# Designing a minibinder for a cyanobacterial aspartic protease

Target, a clan AA aspartic protease from Cyanophyceae: MIQGTVVGLQARISLVLRVAGRSDLEVECIVDTGFEGALTLPPAVIDHLDLPYLSEISANLADNTDVIANVYRATILWRGVERNIAVLAMGRRPLIGTALLADYHLSVDFYEGGSVIIDDIL

Starting binder, 64 residues: DDWVLEIEVDGKTTRYEVPRPDYAFEILLQFVLSYLPDGDSDALVKQEPGEYQYGQIKARIYRK

Modelled complex:
């Protein structure tokens, strides 16, 4: 079970990143069910963490414009298990997307201090 | 680029050169929002050169 809190009507959780040669890092993320990837991180933070570059992708925005996003690799602890994931360099706030939510139940009480729960589907 | 932001967090310092101070504060905001659970970004409104500390994040913004 992963637990988090609603702040400003956003579902927030902490995500553990493992970075080679450094202590584990907790990153404050917003759960975004409209994001099809695993994780976004702000570009300056990716640069600071020196994450390995993987590729570029082309993404189509809601206004039907195409953007190029750089993709990096990160190791996370997800439900107590290490996973290597793709990280998109974009935005000001880290986002967790449906690639990490897949096969889990997400419960959110949308009020200030409300609970966020990511747990097994029963 | 006439301005510098230095960010120190987790024992590592990273240096960003930018054309104006507001770009330095945008980068600093990325760290504040990523590392701090409360997202105390209201402190970034001033946008003056100087030294800043937000939890584990230390920042210096100055002209070259």
């Amino acid at each position: 079970m992963i637990q988090g809190t609603v702040v400003g009507l956003q579902a927030r959780i902490s995500l553990v990143l493992r970075v080679a040669g450094r202590s584990d890092l907790e990153v404050e993320c917003i759960v975004d069910t409209g994001f099809e990837g695993a994780l976004t991180l702000p570009p300056a933070v990716i640069d600071h963490l020196d994450l390995p570059y993987l590729s570029e992708i082309s993404a189509n925005l809601a206004d039907n414009t195409d953007v190029i996003a750089n993709v990096y690799r990160a190791t996370i602890l997800w439900r107590g298990v290490e996973r290597n994931i793709a990280v998109l360099a974009m935005g000001r706030r880290p986002l967790i997307g449906t690639a990490l939510l897949a096969d889990y139940h997400l419960s959110v009480d949308f009020y200030e201090g409300g609970s966020v729960i990511i747990d097994d589907i029963l | 680029d006439d301005w510098v932001l230095e960010i120190e967090v987790d024992g590592k310092t990273t240096r960003y050169e930018v054309p104006r101070p507001d770009y330095a504060f945008e980068i600093l905001l990325q760290f504040v929002l990523s590392y701090l659970p409360d997202g105390d970004s209201d402190a970034l409104v001033k946008q003056e050169p100087g030294e800043y500390q937000y939890g584990q994040i230390k920042a210096r913004i100055y002209r070259k």

The target site includes a helix carrying Ala44, Val45, Asp47 and His48, strand residues Leu25, Val27 and Glu28, and loop residues Arg22, Pro42, Arg92, Arg93 and Pro94. The binder faces it with a helix and two strands.

All complexes here are modelled, and all binding outcomes are predicted from them rather than measured. Each mutant changes the baseline, meaning the best binder so far, and replaces it only by outranking it.

## The binder's helix and neighbouring strands

Problem: Would ordering p.Lys12His with p.Gln30Trp give me a better predicted binder?

Solution: No, a far worse one. Binder Lys12, on the second strand, hydrogen-bonds to the target backbone at His48, and helix residue Gln30 does so at Ala44. The mutant cannot be placed reliably. Tryptophan may be too bulky, but either change could be responsible.

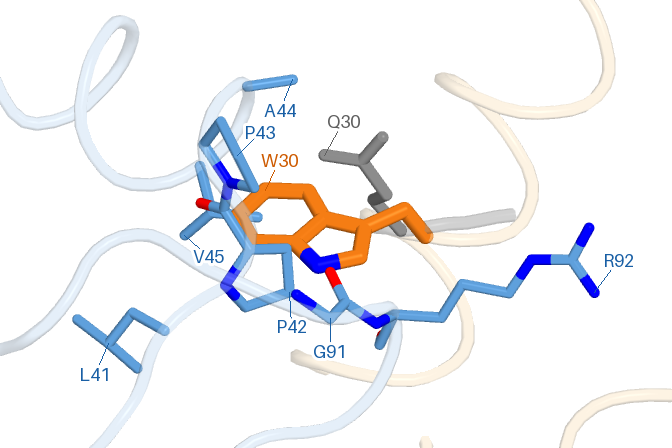
The p.Gln30Trp change overlaid on the baseline pose, with the old side chain gray, the new one orange and target residues, including Pro42 and Ala44, blue. Here and below, any dashes link polar atoms that lie close in one sampled model; the description keeps to bonds found in a majority of the models.

Problem: Is p.Gln30Ile predicted to bind better than the baseline, worse, or the same?

Solution: Far worse. Gln30 rests against target Pro42 while hydrogen-bonding to Ala44, and with isoleucine no dependable binding arrangement emerges. This baseline may rely on glutamine's amide for that bond.

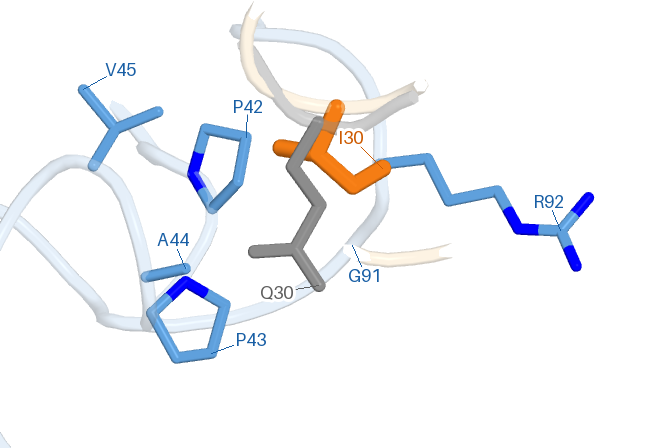
The p.Gln30Ile change overlaid on the baseline pose, near target Pro42 and Ala44.

Problem: Should we expect p.Val9Tyr with p.Ser34Asn to bind less or more avidly?

Solution: Much less avidly, by prediction. Val9, on the binder's first strand, touches target His48. Ser34, on its helix, touches target Pro94 and shares a backbone hydrogen bond with Glu28. The mutant's placement is uncertain, and the two effects cannot be separated.

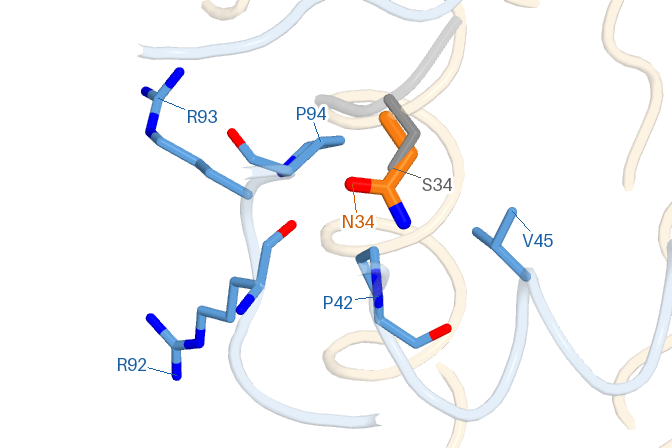
The p.Ser34Asn change overlaid on the baseline pose, near target Val45 and Pro94.

Problem: True or false: p.Phe31Val strengthens predicted binding.

Solution: False; predicted binding gets far weaker. Phe31 extends from the binder's helix across target Ala44, Val45 and His48. Valine is probably too short to cover that surface, and no convincing complex results.

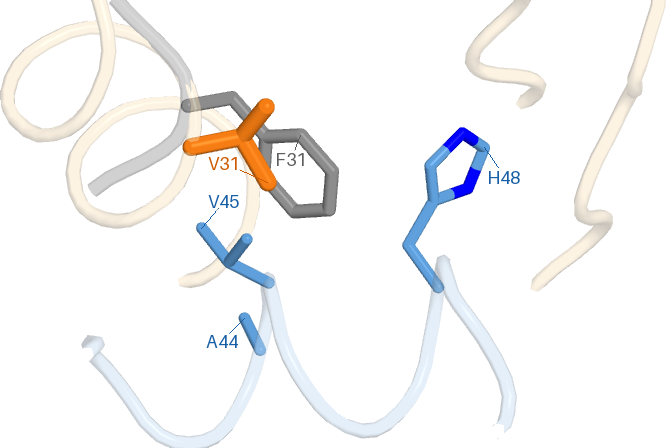
The p.Phe31Val change beside target Ala44, Val45 and His48.

## The surface around target Val27

Problem: Would p.Ser34Phe give me a better predicted binder than I have now?

Solution: Yes, a far better one, which becomes the baseline. Serine's backbone bond to target Glu28 goes, but phenylalanine reaches target Val27, Pro42 and Val45 as well as Pro94. The ring probably buries a hydrophobic patch that serine leaves open. Binder Ile27 also settles against target Ala44.

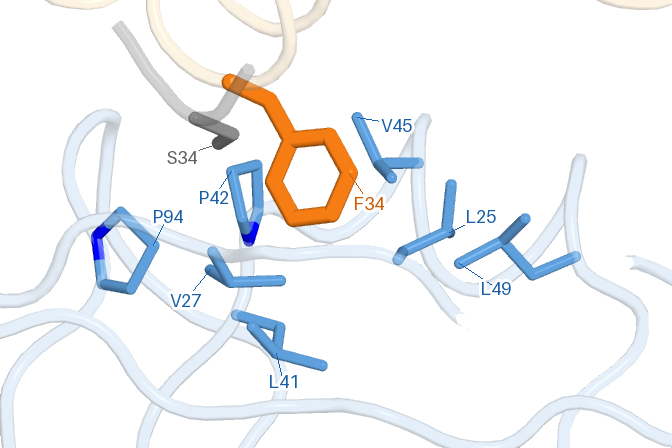
The p.Ser34Phe change among target Val27, Pro42, Val45 and Pro94.

Problem: Is p.Phe34Met better than the baseline, worse, or the same?

Solution: Worse, in the prediction. Methionine keeps target Val27 and Val45 and adds Leu41, but loses both prolines. A flexible chain seems to cover this patch less well than a flat ring.

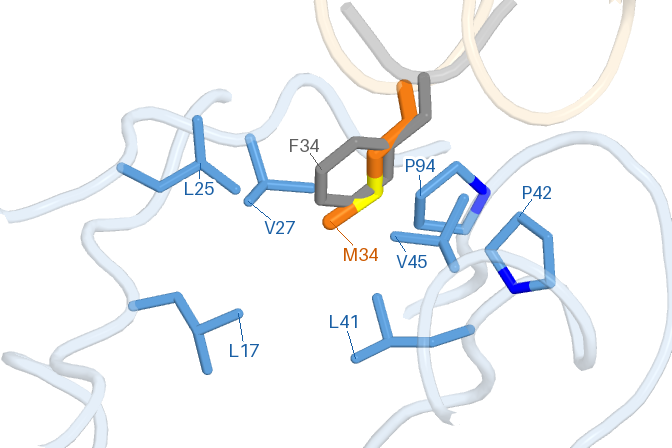
The p.Phe34Met change among target Val27, Leu41 and Val45.

## Around target Pro42 and Ala44

Problem: Does p.Tyr16Ile bind less or more avidly in the model?

Solution: Less avidly, as modelled. Tyr16, on the binder's second strand, lies against target Ala44 and hydrogen-bonds to its backbone. Isoleucine only grazes that residue, suggesting insufficient reach, and binder Phe34 loses contact with target Pro42.

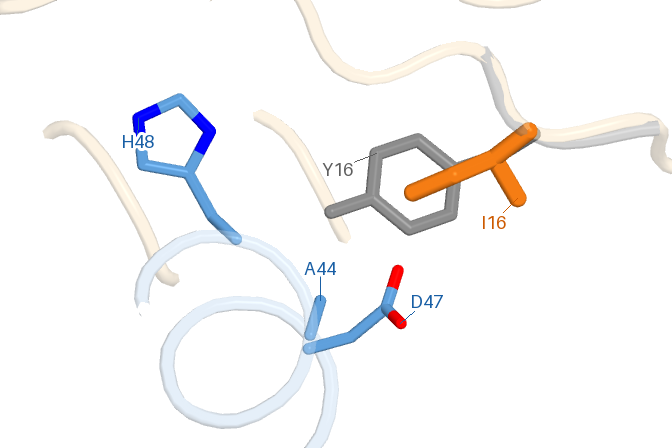
The p.Tyr16Ile change near target Ala44, Asp47 and His48.

Problem: True or false: p.Ile27Leu strengthens computed binding.

Solution: False; computed binding weakens. Ile27, on the binder's helix, sits against target Ala44, which leucine hardly reaches. The two are isomers, so side-chain shape is the likely cause.

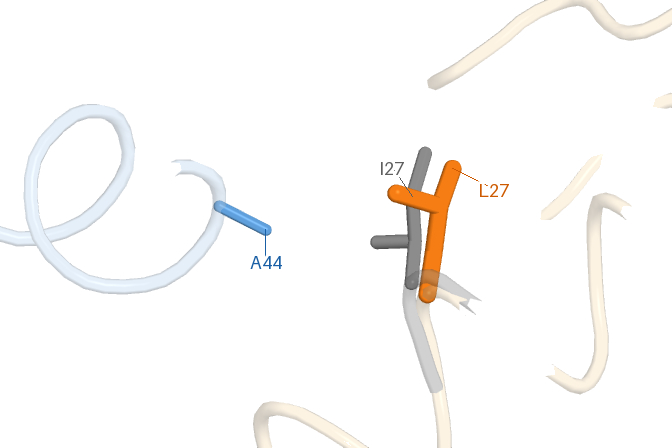
The p.Ile27Leu change beside target Ala44.

Problem: With Phe34 present, would p.Gln30Ile give me a better predicted binder?

Solution: No, a roughly equivalent one, so Gln30 stays. Isoleucine loses the hydrogen bond to target Ala44, keeps Pro42 and adds Arg92. The same change is very damaging alongside Ser34, so Phe34 probably anchors the binder enough to make that bond dispensable.

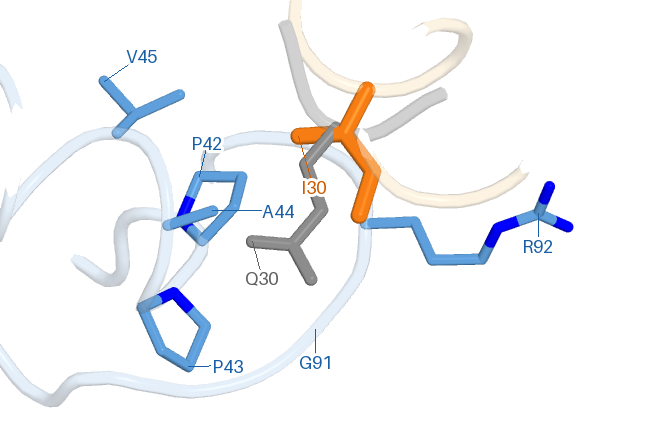
The p.Gln30Ile change near target Pro42, Ala44 and Arg92.

Problem: Is p.Phe34Asn better, worse, or the same for predicted binding?

Solution: Far worse. Without the ring against target Val27, Pro42, Val45 and Pro94, the binder finds no reliable position. A small polar amide is presumably a poor match for this nonpolar surface.

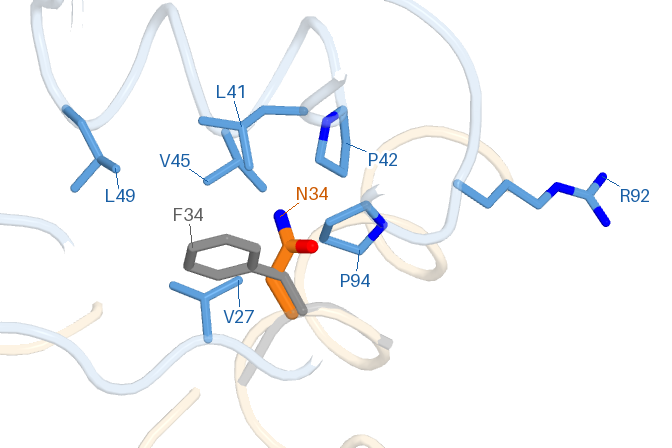
The p.Phe34Asn change overlaid on the baseline pose, near target Val27, Val45 and Pro94.

## Along the binder's helix

Problem: Is p.Leu33Asp expected to bind less or more avidly?

Solution: More avidly, by prediction, and Asp33 joins the baseline. Leucine leans on target Arg92 and Arg93, whereas aspartate forms a salt bridge with Arg92. A negative charge appears to suit this positive loop, even though binder Glu26 loses its own bridge to Arg92.

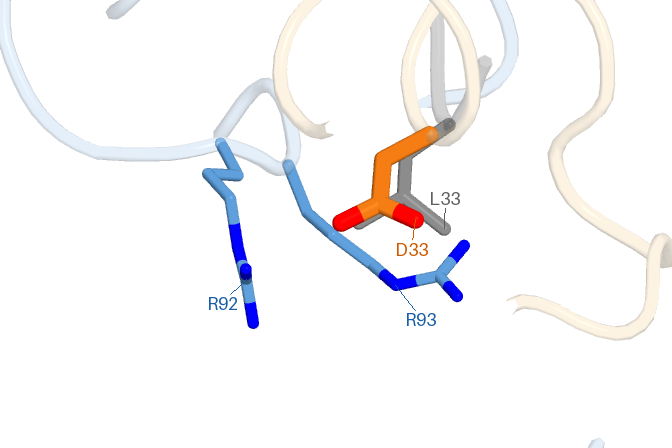
The p.Leu33Asp change beside target Arg92 and Arg93.

Problem: True or false: p.Phe31Ile with p.Tyr35Asp strengthens modelled binding.

Solution: False; modelled binding gets far weaker, with no trustworthy complex. The binder loses the Phe31 ring against target Ala44, Val45 and His48, and the Tyr35 ring that brushes Leu25, His48 and Leu49. Either loss could explain the drop, as could a charge beside the leucines.

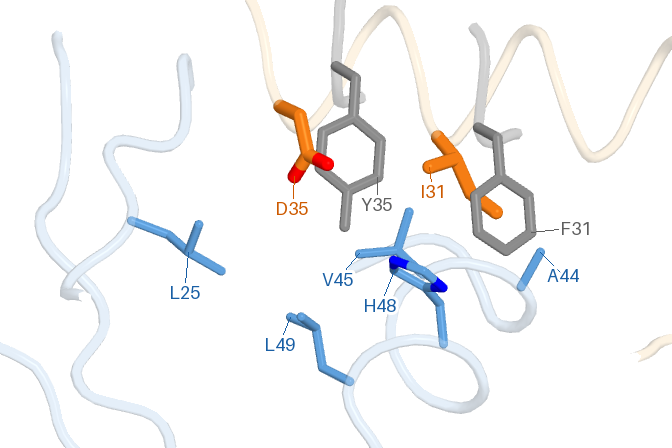
The p.Phe31Ile and p.Tyr35Asp changes near target Leu25, Val45, His48 and Leu49.

Problem: Would ordering p.Glu26Val with p.Phe31Tyr give me a better predicted binder?

Solution: No, a far worse one. Binder position 26 makes no lasting target contact before or after. Tyr31 keeps target Ala44 and His48, hydrogen-bonding to the latter, but loses Val45. The hydroxyl may displace the ring, though valine, a poor helix former, could also contribute.

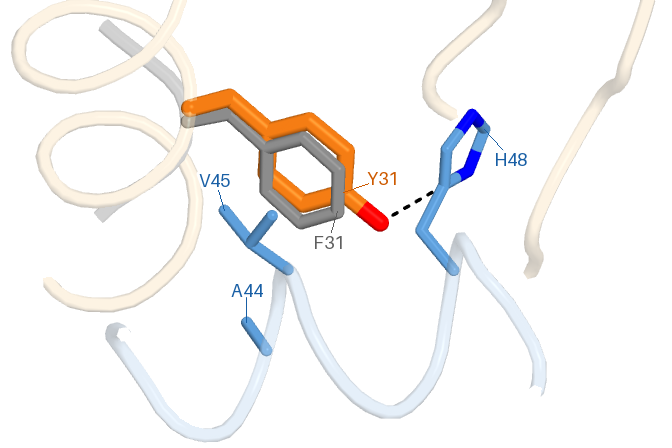
The p.Phe31Tyr change beside target Ala44, Val45 and His48.

## From target Arg22 to Val27

Problem: Is p.Val9Glu better than the baseline, worse, or the same?

Solution: Better, as predicted, so Glu9 is carried forward. Valine only skims target Arg22 and His48. Glutamate makes a salt bridge with the first and a hydrogen bond with the second, so its length and charge probably both help.

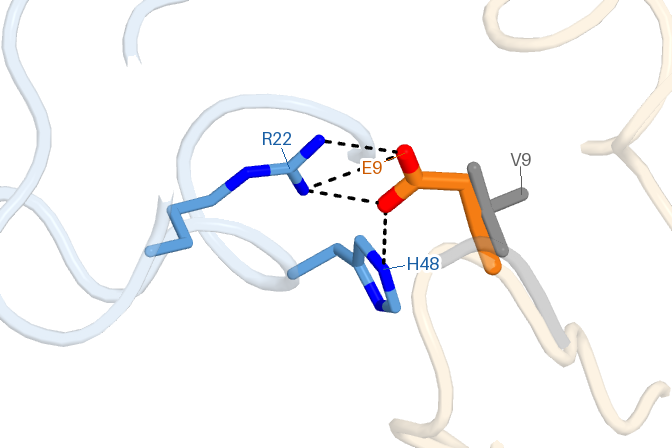
The p.Val9Glu change beside target Arg22 and His48.

Problem: Should we expect p.Phe34Leu to bind less or more avidly?

Solution: Much less avidly, the model indicates. Leucine retains target Val27, Val45 and Pro94 but loses Pro42, while binder Gln30 and Asp33 stop packing against target Arg92. Hydrophobicity alone seems insufficient without the ring's breadth.

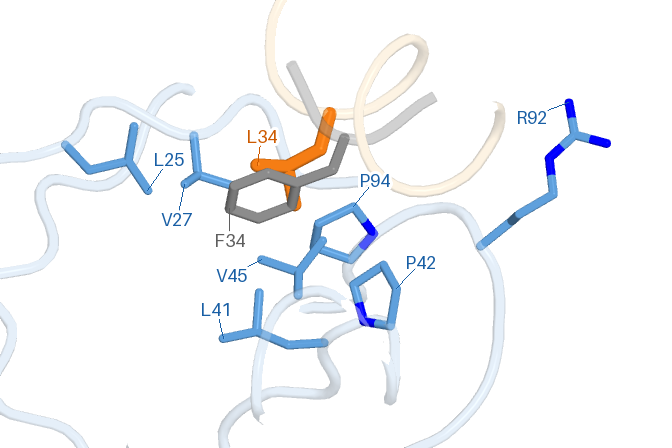
The p.Phe34Leu change among target Val27, Pro42, Val45 and Pro94.

Problem: True or false: p.Tyr35Gln strengthens predicted binding.

Solution: False; predicted binding gets far weaker. Tyr35, at the end of the binder's helix, lightly touches target Arg22, Leu25, Val45, His48 and Leu49, and glutamine holds none consistently. Such faint contacts do not fully explain so large a loss.

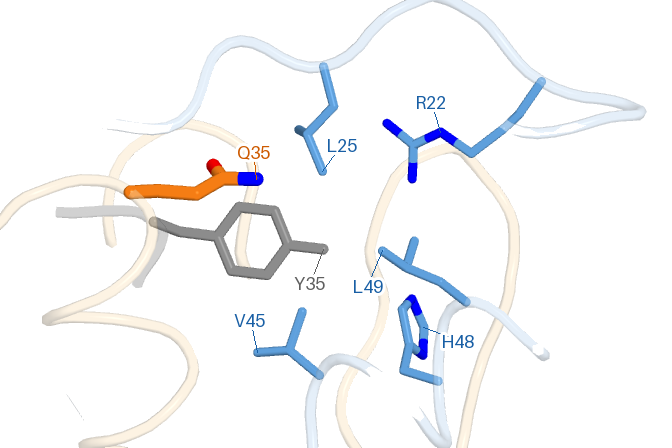
The p.Tyr35Gln change near target Leu25, His48 and Leu49.

## Around target Asp47

Problem: Would p.Tyr16Arg give me a better predicted binder?

Solution: No, a roughly equivalent one, so Tyr16 stays. Arginine preserves the packing and hydrogen bond with target Ala44 and adds a salt bridge to Asp47. That bridge brings no clear gain, perhaps because water competes for both charges.

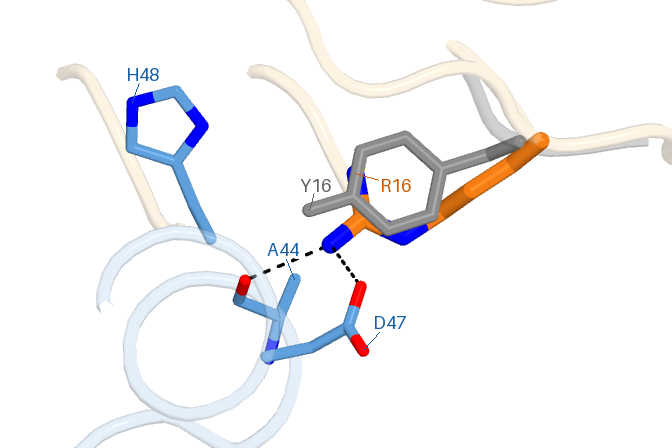
The p.Tyr16Arg change near target Ala44, Asp47 and His48.

Problem: Is p.Tyr16Phe with p.Leu29Lys better, worse, or the same for predicted binding?

Solution: Better, and both changes are kept. Phe16 gives up tyrosine's hydrogen bond but lies against target Ala44 and Asp47. On the binder's helix, Lys29 touches target Arg92 as leucine does. Binder Asp33 gains a salt bridge to target Arg93, and binder Ser41 and Asp42 engage Arg92. Neither change can be credited alone.

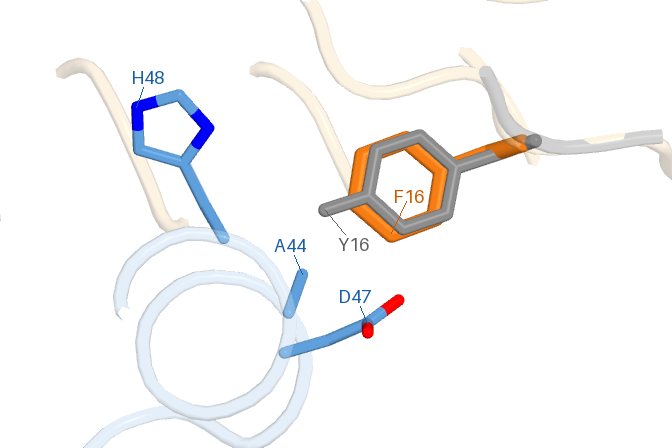
The p.Tyr16Phe change near target Ala44, Asp47 and His48.

## The whole interface

The best design carries p.Val9Glu, p.Tyr16Phe, p.Leu29Lys, p.Leu33Asp and p.Ser34Phe. It ranks far above the start, with a confidently predicted interface.

Its sequence: DDWVLEIEEDGKTTRFEVPRPDYAFEILKQFVDFYLPDGDSDALVKQEPGEYQYGQIKARIYRK

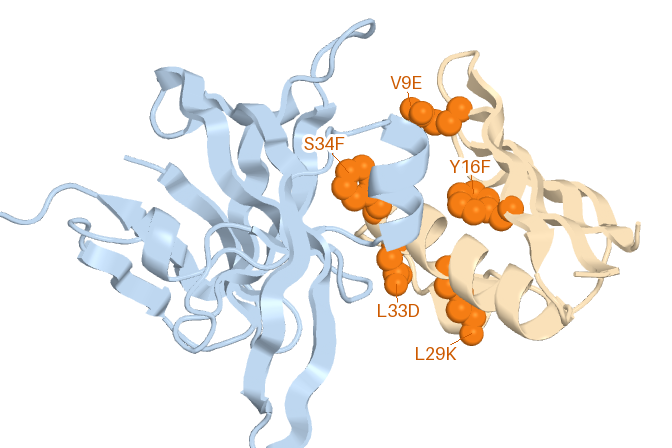
The final complex, with the target pale blue, the binder pale orange and side chains that differ from the start as orange spheres.

The predictions favor an aromatic core on the binder's helix: Phe34 over target Val27, Pro42, Val45 and Pro94, Phe31 against the target helix, and Tyr35 alongside. Around it, they favor acidic residues facing target arginines, with Glu9 at Arg22 and Asp33 at Arg92 and Arg93.

Binder position 16 does best with a long or aromatic side chain that reaches target Ala44, and position 27 with isoleucine over leucine. Position 30 accepts glutamine or, with Phe34 present, isoleucine. Above all, the predictions favor avoiding smaller or more polar replacements for the rings at 31, 34 and 35.